# Side-chain chemistry at a minibinder interface with a FlgD Ig-like domain

A surface made largely of loops poses an awkward chemical problem: a binder must cover exposed nonpolar side chains while accommodating the backbone groups and charges between them. The site considered here, on a FlgD Ig-like domain-containing protein from Candidatus Coatesbacteria, mixes aromatic, aliphatic and acidic residues in this way. All structures and binding effects described here come from computation rather than measurement.

Target sequence: MMRIAFVLLVVMTPLAWANSMPEITGHGFAYPTPWVCGDGELTFRLETIWELPSPIVFVVIDTAGDEVIRVEGGPAGAQSIYGYSFFFEAVWDGRNADGRLVAPGTYICYVEGVSDSAFRFIVTR

Starting minibinder, 64 residues: SPAERVAKMAIKYLKKFDDEEVRAYGEDIERRVDSGELSDEEAIKLSFDYADENNLNPVKRAQQ

Here is the predicted structure of the unmutated complex.
Amino acid sequence: MMRIAFVLLVVMTPLAWANSMPEITGHGFAYPTPWVCGDGELTFRLETIWELPSPIVFVVIDTAGDEVIRVEGGPAGAQSIYGYSFFFEAVWDGRNADGRLVAPGTYICYVEGVSDSAFRFIVTR
Amino acid sequence: SPAERVAKMAIKYLKKFDDEEVRAYGEDIERRVDSGELSDEEAIKLSFDYADENNLNPVKRAQQ
């Protein structure tokens, strides 16, 4: 019997990670906010206490909880003056997965795998 | 301030562990900052030193 797939169920590793090590914490925000839809680019930024592997993923959802877009980001270069935090950023043009500019409104952005990273931002006309 | 944000992030990280001793250490640091016993910078150092000493630093642990 070719049951090699069960040997590969060493995916127990994610369970061990979840039980022994929480997600690292972060602080996210966007600028400019409010952002005038289609007027330049919106920047998402994350500060976190340890260096994350790149790329990181900023996830934008609407107030109904539906995913609008995923935006890959990377290191922003600057360190805090205390050397204990790292910055990451991504630039977004305001287009959803279909390539259409999002409607004006309130949106939520968070970073995958980073606790407390969620924040709200406003798109205006 | 930057130090306040970093201290809060470090404390929150420790307080998320299932291990009661680790959570208690984070809570103690938080109380000592709130009371003025520790500066934000001192809280950062204590938190990171504790994480390093107890193999809680995810960067170091991933390198093992």
């Amino acid at each position: 019997m070719m049951r090699i797939a069960f040997v590969l169920l060493v995916v127990m590793t994610p369970l061990a990670w979840a039980n022994s090590m929480p997600e690292i914490t972060g602080h996210g925000f966007a600028y400019p906010t409010p952002w005038v839809c289609g007027d330049g680019e919106l920047t998402f930024r994350l500060e976190t206490i340890w260096e994350l592997p790149s790329p990181i993923v900023f996830v934008v959802i609407d107030t109904a909880g539906d995913e609008v877009i995923r935006v890959e980001g990377g290191p922003a270069g600057a360190q805090s003056i205390y050397g204990y935090s790292f910055f990451f950023e991504a630039v977004w043009d305001g287009r959803n997965a279909d390539g259409r500019l999002v409607a004006p409104g309130t949106y939520i952005c968070y970073v995958e795998g980073v606790s407390d990273s969620a924040f709200r931002f406003i798109v205006t006309r | 301030s930057p130090a306040e944000r970093v201290a809060k992030m470090a404390i929150k990280y420790l307080k998320k562990f299932d291990d009661e001793e680790v959570r208690a250490y984070g809570e103690d640091i938080e109380r000592r900052v709130d009371s003025g016993e520790l500066s934000d910078e001192e809280a950062i150092k204590l938190s990171f030193d504790y994480a390093d000493e107890n193999n809680l630093n995810p960067v170091k642990r991933a390198q093992q």

In the starting model, the binder's first helix lays Met9, Tyr13 and Lys16 across target residues 22–26 and 47–50. Binder Phe48 in the third helix, and Pro58 and Val59 in the fourth, gather around target Trp50. Each mutant is made from, and compared with, the best design so far, called the template. Mutations always refer to the binder.

## Ala3Pro

Ala3Pro essentially leaves predicted binding as it was. Proline rests against target Tyr82, just as alanine does in this N-terminal loop, although binder Met9 no longer packs against target Thr25. The ring finds no new partner, and the template is kept.

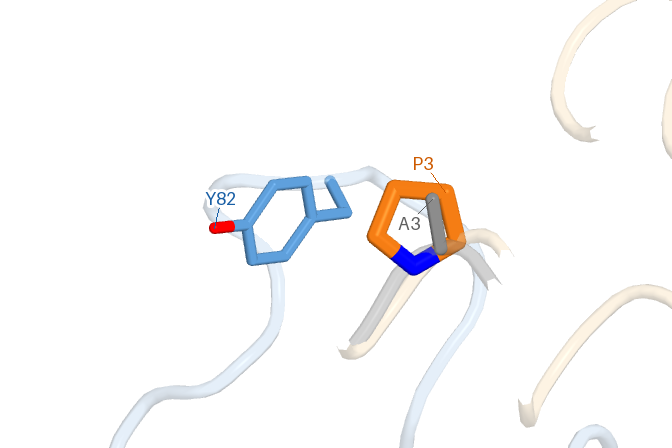
Ala3Pro beside target Tyr82, with the old side chain gray, the new one orange and target residues blue. The close-ups each come from a single predicted structure, whose polar contacts are dashed; the text counts only contacts that most of the models share.

## Leu56Tyr

With Leu56Tyr, the predicted consequence is impaired binding. Leu56, in the loop before the fourth helix, only grazes target Met21, and the mutant cannot be placed reliably on the target. A rigid phenol may fit this loop poorly, but so slight an original contact leaves the cause uncertain.

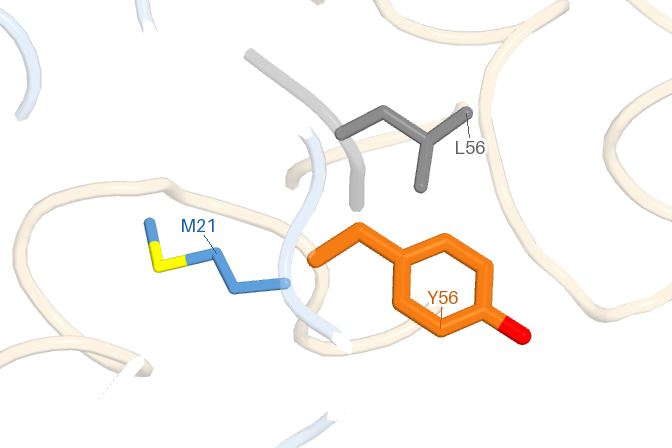
Leu56Tyr near target Met21.

## Asp18Thr

The Asp18Thr mutant is modelled as a severely compromised binder, with no dependable binding geometry. Asp18 merely brushes target Asn19, which does not explain a loss this large. Aspartate often stabilizes turns by hydrogen bonding to nearby backbone, so the damage may lie within the binder's own loop.

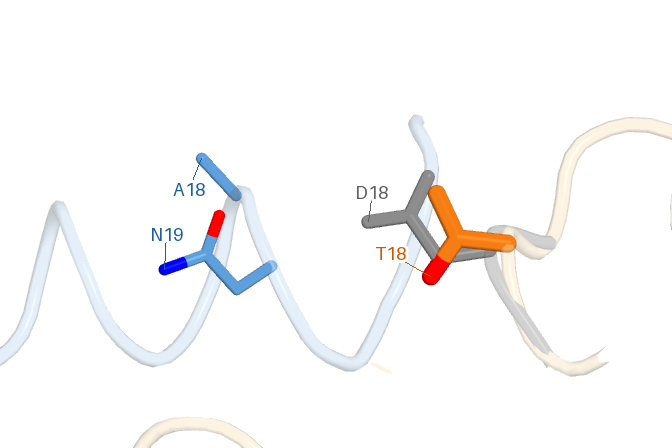
Asp18Thr, overlaid on the template's pose, with target Ala18 and Asn19.

## Tyr13Leu

Tyr13Leu reduces predicted binding. From the first helix, tyrosine spans target Pro22, Glu23, Ile24 and Trp50, whereas the leucine mutant has no well-defined placement. Leucine is hydrophobic but lacks the flat ring and polar tip, which probably suit a patch where nonpolar side chains meet loop backbone.

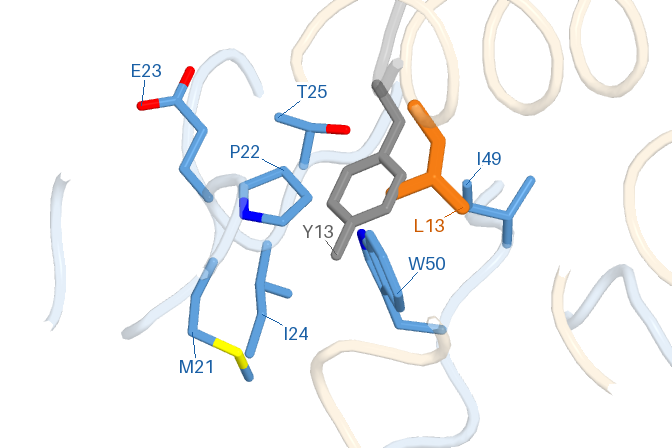
Tyr13Leu with target residues Met21 to Thr25, Ile49 and Trp50.

## Pro58Gln

When Pro58 becomes glutamine, a large loss of binding is predicted. This proline in the fourth helix nestles against target Met21, Ile24 and Trp50, and without it the docking becomes uncertain. Its compact ring plausibly both fits this nonpolar cluster and restrains the binder's backbone, neither of which glutamine would reproduce.

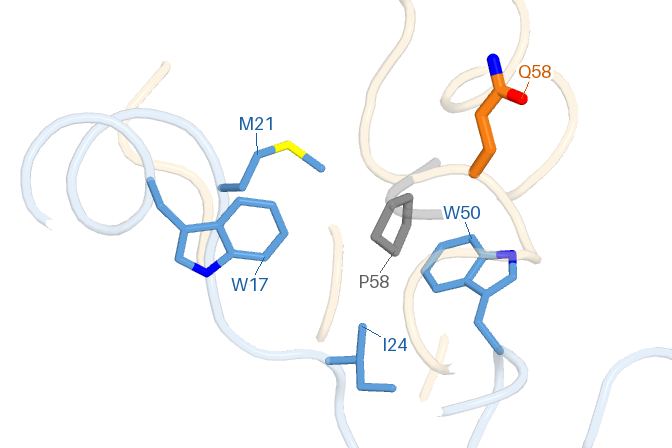
Pro58Gln, overlaid on the template's pose, with target Trp17, Met21, Ile24 and Trp50.

## Lys16Glu

The Lys16Glu mutant is expected to be a weaker binder. Lys16, in the first helix, lies along target Pro22, Thr25 and Ser115 and forms a salt bridge with Asp116. No trustworthy complex emerges for the mutant, presumably because the bridge is lost and a negative charge would now face the target's carboxylate.

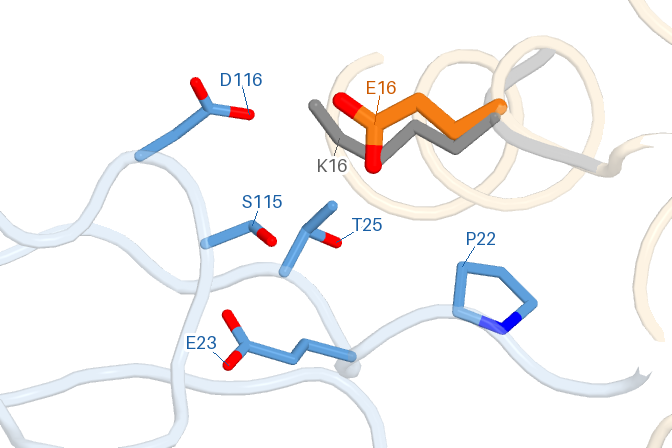
Lys16Glu, overlaid on the template's pose, with target Pro22, Glu23, Thr25, Ser115 and Asp116.

## Phe48Met

Phe48Met leaves computed binding about where it stands. In the third helix, phenylalanine contacts target Ile49, Trp50 and Tyr84; methionine gives up Ile49 but still reaches both aromatic residues. A long nonpolar side chain apparently suffices here, even without a ring. The template is unchanged.

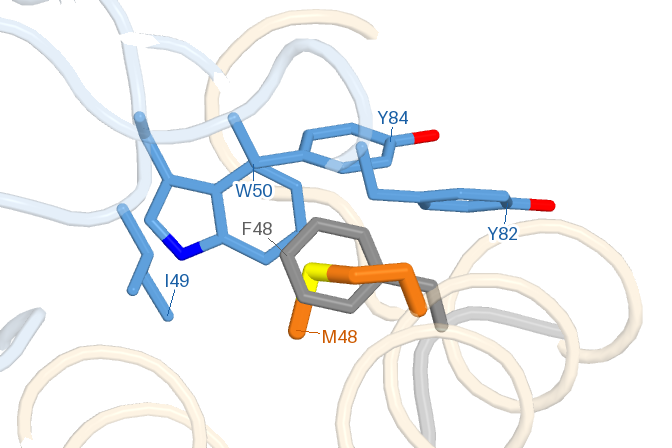
Phe48Met with target Ile49, Trp50, Tyr82 and Tyr84.

## Lys16Trp

Tryptophan in place of Lys16 brings a severe predicted impairment, and the binder's position is left unresolved. Like glutamate, it cannot make the salt bridge to target Asp116, and its bulk may also crowd the loop around target Pro22. Together, the two mutants suggest a need for a slender, positively charged side chain.

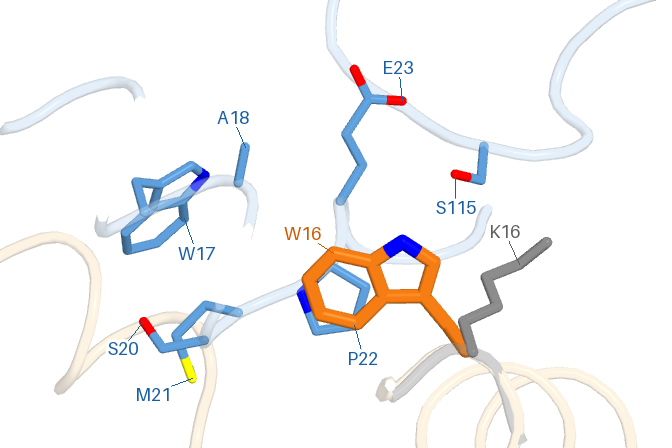
Lys16Trp, overlaid on the template's pose, with target Trp17, Ala18, Ser20 to Glu23 and Ser115.

## Phe17Pro

The Phe17Pro mutant behaves in the model as a poorer binder, without a convincing orientation on the target. Phe17, in the loop after the first helix, covers target Met21 and Pro22. Proline offers much less nonpolar surface for that pair and may also distort the loop.

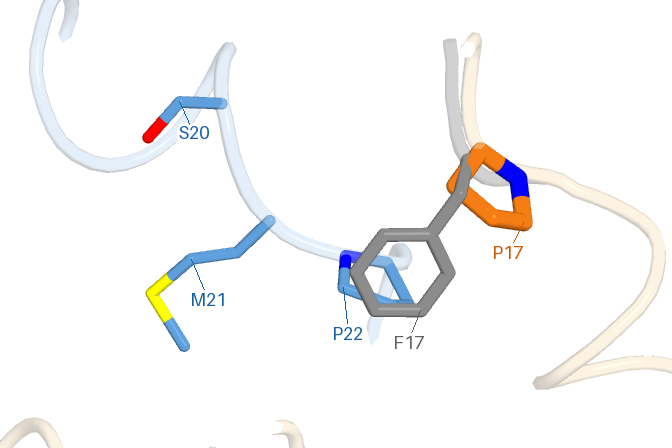
Phe17Pro with target Ser20, Met21 and Pro22.

## Pro58Asp

Pro58Asp lowers predicted binding, and the arrangement of the complex becomes doubtful. Aspartate is short, but in proline's place it would press a charge against target Met21, Ile24 and Trp50, which offer nothing to compensate for its lost hydration. Small size alone does not seem to be enough.

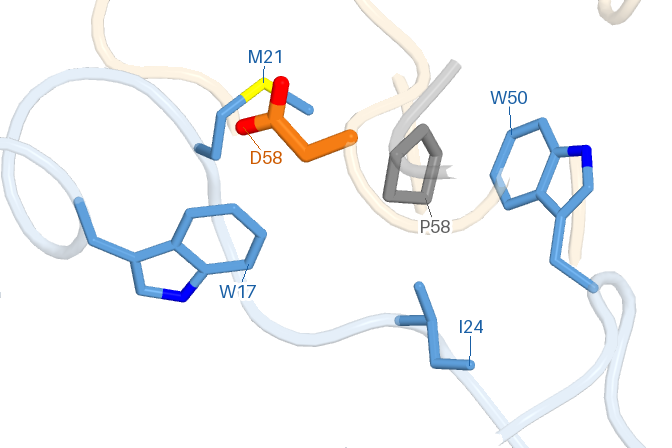
Pro58Asp, overlaid on the template's pose, with target Trp17, Met21, Ile24 and Trp50.

## Pro58Ile

Changing Pro58 to isoleucine is predicted to impair binding greatly. Isoleucine matches the nonpolar character of target Met21, Ile24 and Trp50, yet no secure docking results. Polarity therefore cannot be the whole explanation at this position; proline's shape or its restraint of the backbone probably matters too.

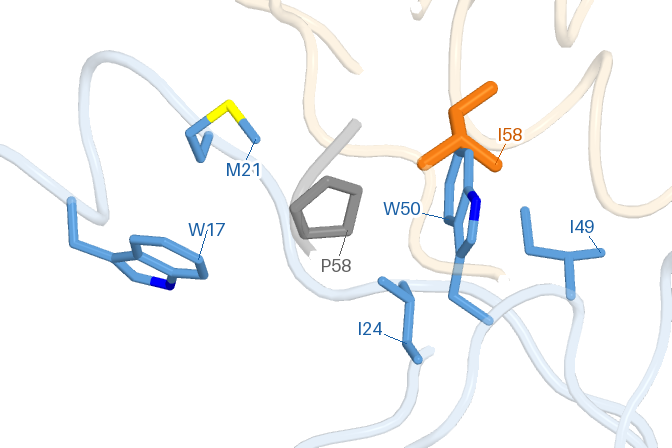
Pro58Ile, overlaid on the template's pose, with target Trp17, Met21, Ile24, Ile49 and Trp50.

## Ala51Phe

The Ala51Phe mutant is modelled as a much stronger binder and becomes the template. Alanine in the third helix scarcely reaches target Trp50, whereas phenylalanine packs against it, probably covering indole surface that was left exposed.

The binder's N-terminal region also adjusts. Its Lys12 gains a salt bridge to target Asp116, Val6 meets target Ser85, and Arg5 trades packing against target His27 for packing against Glu47. Binder Met9 loses both its backbone hydrogen bond and its packing with target Thr25. The benefit may thus extend beyond the new ring's own contact.

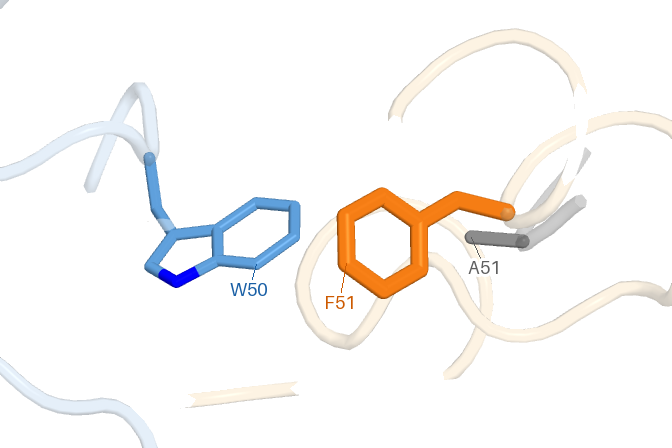
Ala51Phe beside target Trp50.

## Phe48Trp

On the new template, Phe48Trp makes little difference to predicted binding and is not retained. The indole keeps phenylalanine's contacts with target Ile49, Trp50 and Tyr84, while binder Val6 slips away from target Ser85. There appears to be room for a larger ring, but no reward for it.

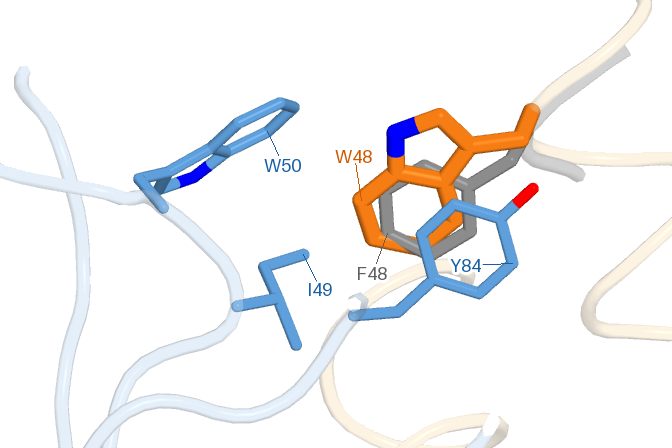
Phe48Trp with target Ile49, Trp50 and Tyr84.

## Val6Pro

Introducing Val6Pro enhances predicted binding, and the mutation is carried forward. Valine in the first helix packs against target Ile49, Tyr84 and Ser85, while proline only skims Ile49, Gly83 and Ser85. Binder Met9 gains target Gly26, but Arg5 and Met9 stop packing against target Glu47, and binder Leu56 leaves target Met21.

These mostly diminished contacts do not account for the improvement. Proline is often favorable near the start of a helix, so it may help to set the binder's local shape.

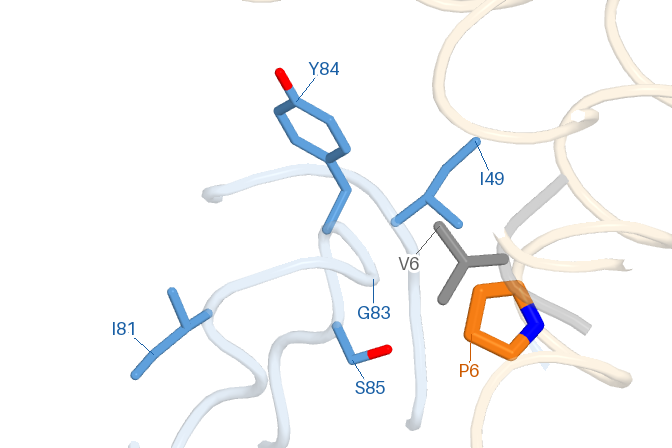
Val6Pro with target Ile49, Ile81, Gly83, Tyr84 and Ser85.

## Glu53Asp

The Glu53Asp mutant is computed to be roughly equivalent to the template, which stays in place. Neither residue makes a persistent contact with the target from this position in the third helix. Shortening the side chain while keeping its charge would be expected to matter little.

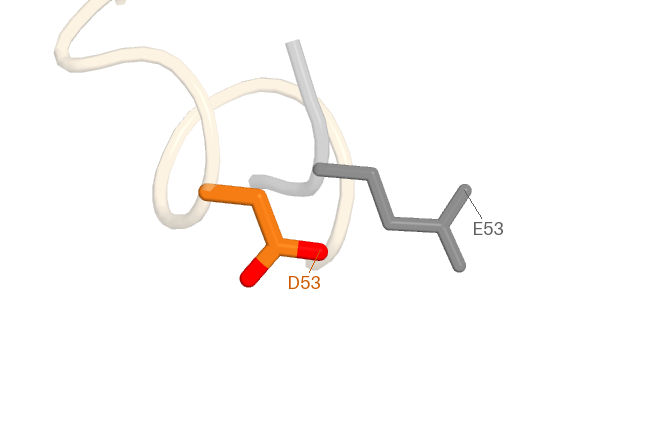
Glu53Asp, with no target residue close enough to be drawn.

## Phe48Val

Phe48Val sharply reduces predicted binding. Valine retains target Trp50 but loses Ile49 and Tyr84, and the binder shifts. Its Tyr13 now hydrogen bonds to the backbone of target Glu23, Ile44 meets target Ile49, and Phe51 meets target Pro22. However, binder Arg5 loses its salt bridge to target Glu47, and Met9 loses target Gly26 and Thr48.

Since methionine and tryptophan are both tolerated, valine is probably too short to span target Trp50 and Tyr84.

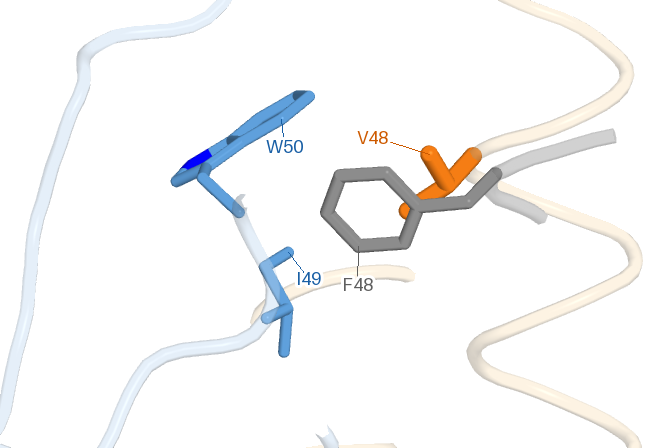
Phe48Val with target Ile49 and Trp50, the old binder overlaid on the new pose.

## Ala3His

With Ala3His, the model predicts enhanced binding, and this mutant becomes the template. Ala3 by now has no stable target contact, whereas histidine packs against Phe29 and Glu47 on the target's strands and hydrogen bonds to Glu47. An imidazole, being both aromatic and polar, suits such a pair of neighbors.

Binder Pro2 also gains a backbone hydrogen bond to target His27 and packs against Phe29, while binder Glu4 settles against His27. These gains apparently outweigh the loss of binder Arg5's salt bridge to target Glu47 and of Met9's contact with target Gly26.

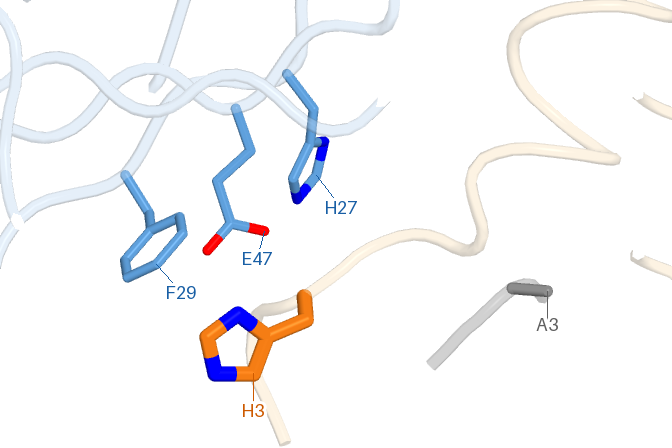
Ala3His with target His27, Phe29 and Glu47, the old binder overlaid on the new pose.

## Phe17Tyr

The Phe17Tyr mutant is predicted to bind less well. Tyrosine still covers target Met21 and Pro22, although binder Met9 loses contact with target Glu47. The local packing does not explain the decline, but the added hydroxyl gains no hydrogen bond to the target and may be costly beside a nonpolar patch.

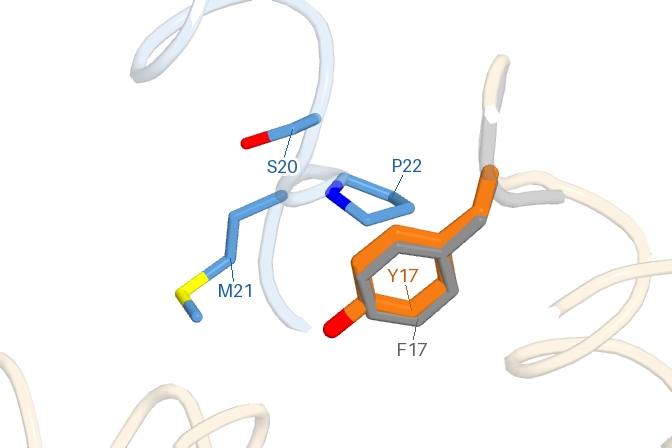
Phe17Tyr with target Ser20, Met21 and Pro22.

## Pro58Lys

Pro58Lys causes a steep fall in predicted binding and leaves the docking indeterminate. A long, flexible, charged side chain is a poor substitute for a compact ring against target Met21, Ile24 and Trp50. The result agrees with the glutamine, aspartate and isoleucine mutants in pointing to a specific role for proline.

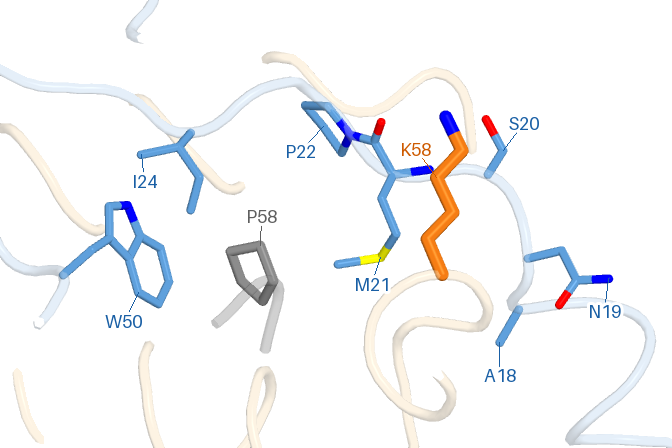
Pro58Lys, overlaid on the template's pose, with target Ala18 to Pro22, Ile24 and Trp50.

## What the target asks of a binder

The best design is Ala3His/Val6Pro/Ala51Phe, which has a confidently modelled interface and is predicted to bind far better than the starting minibinder.

Final sequence: SPHERPAKMAIKYLKKFDDEEVRAYGEDIERRVDSGELSDEEAIKLSFDYFDENNLNPVKRAQQ

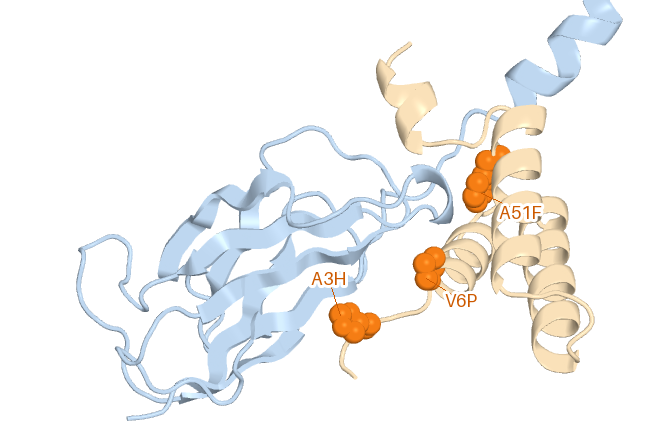
The final complex, with the target pale blue, the binder pale orange and the side chains that differ from the start as orange spheres.

The predictions favor, above all, close nonpolar packing around target Trp50 and the loop carrying Met21 and Pro22. On the binder, this means phenylalanine at 51, proline at 58, and a side chain at 48 long enough to reach target Tyr84, whether phenylalanine, methionine or tryptophan. Phenylalanine is preferred at 17 and tyrosine at 13, where it hydrogen bonds to the backbone of target Pro22 in the final model.

Around this center, the models favor positive charge toward target Asp116, supplied by binder Lys16 and, untested by mutation, Lys12. They also favor histidine at binder position 3, against target Phe29 and Glu47, and proline at 6, perhaps for conformational reasons.

The changes they disfavor are any tested replacement of binder Pro58, an acidic or bulky aromatic residue at 16, valine at 48, leucine at 13, and proline or tyrosine at 17. Binder Asp18 and Leu56 also merit caution, since a loop residue with little target contact can still matter greatly to predicted binding.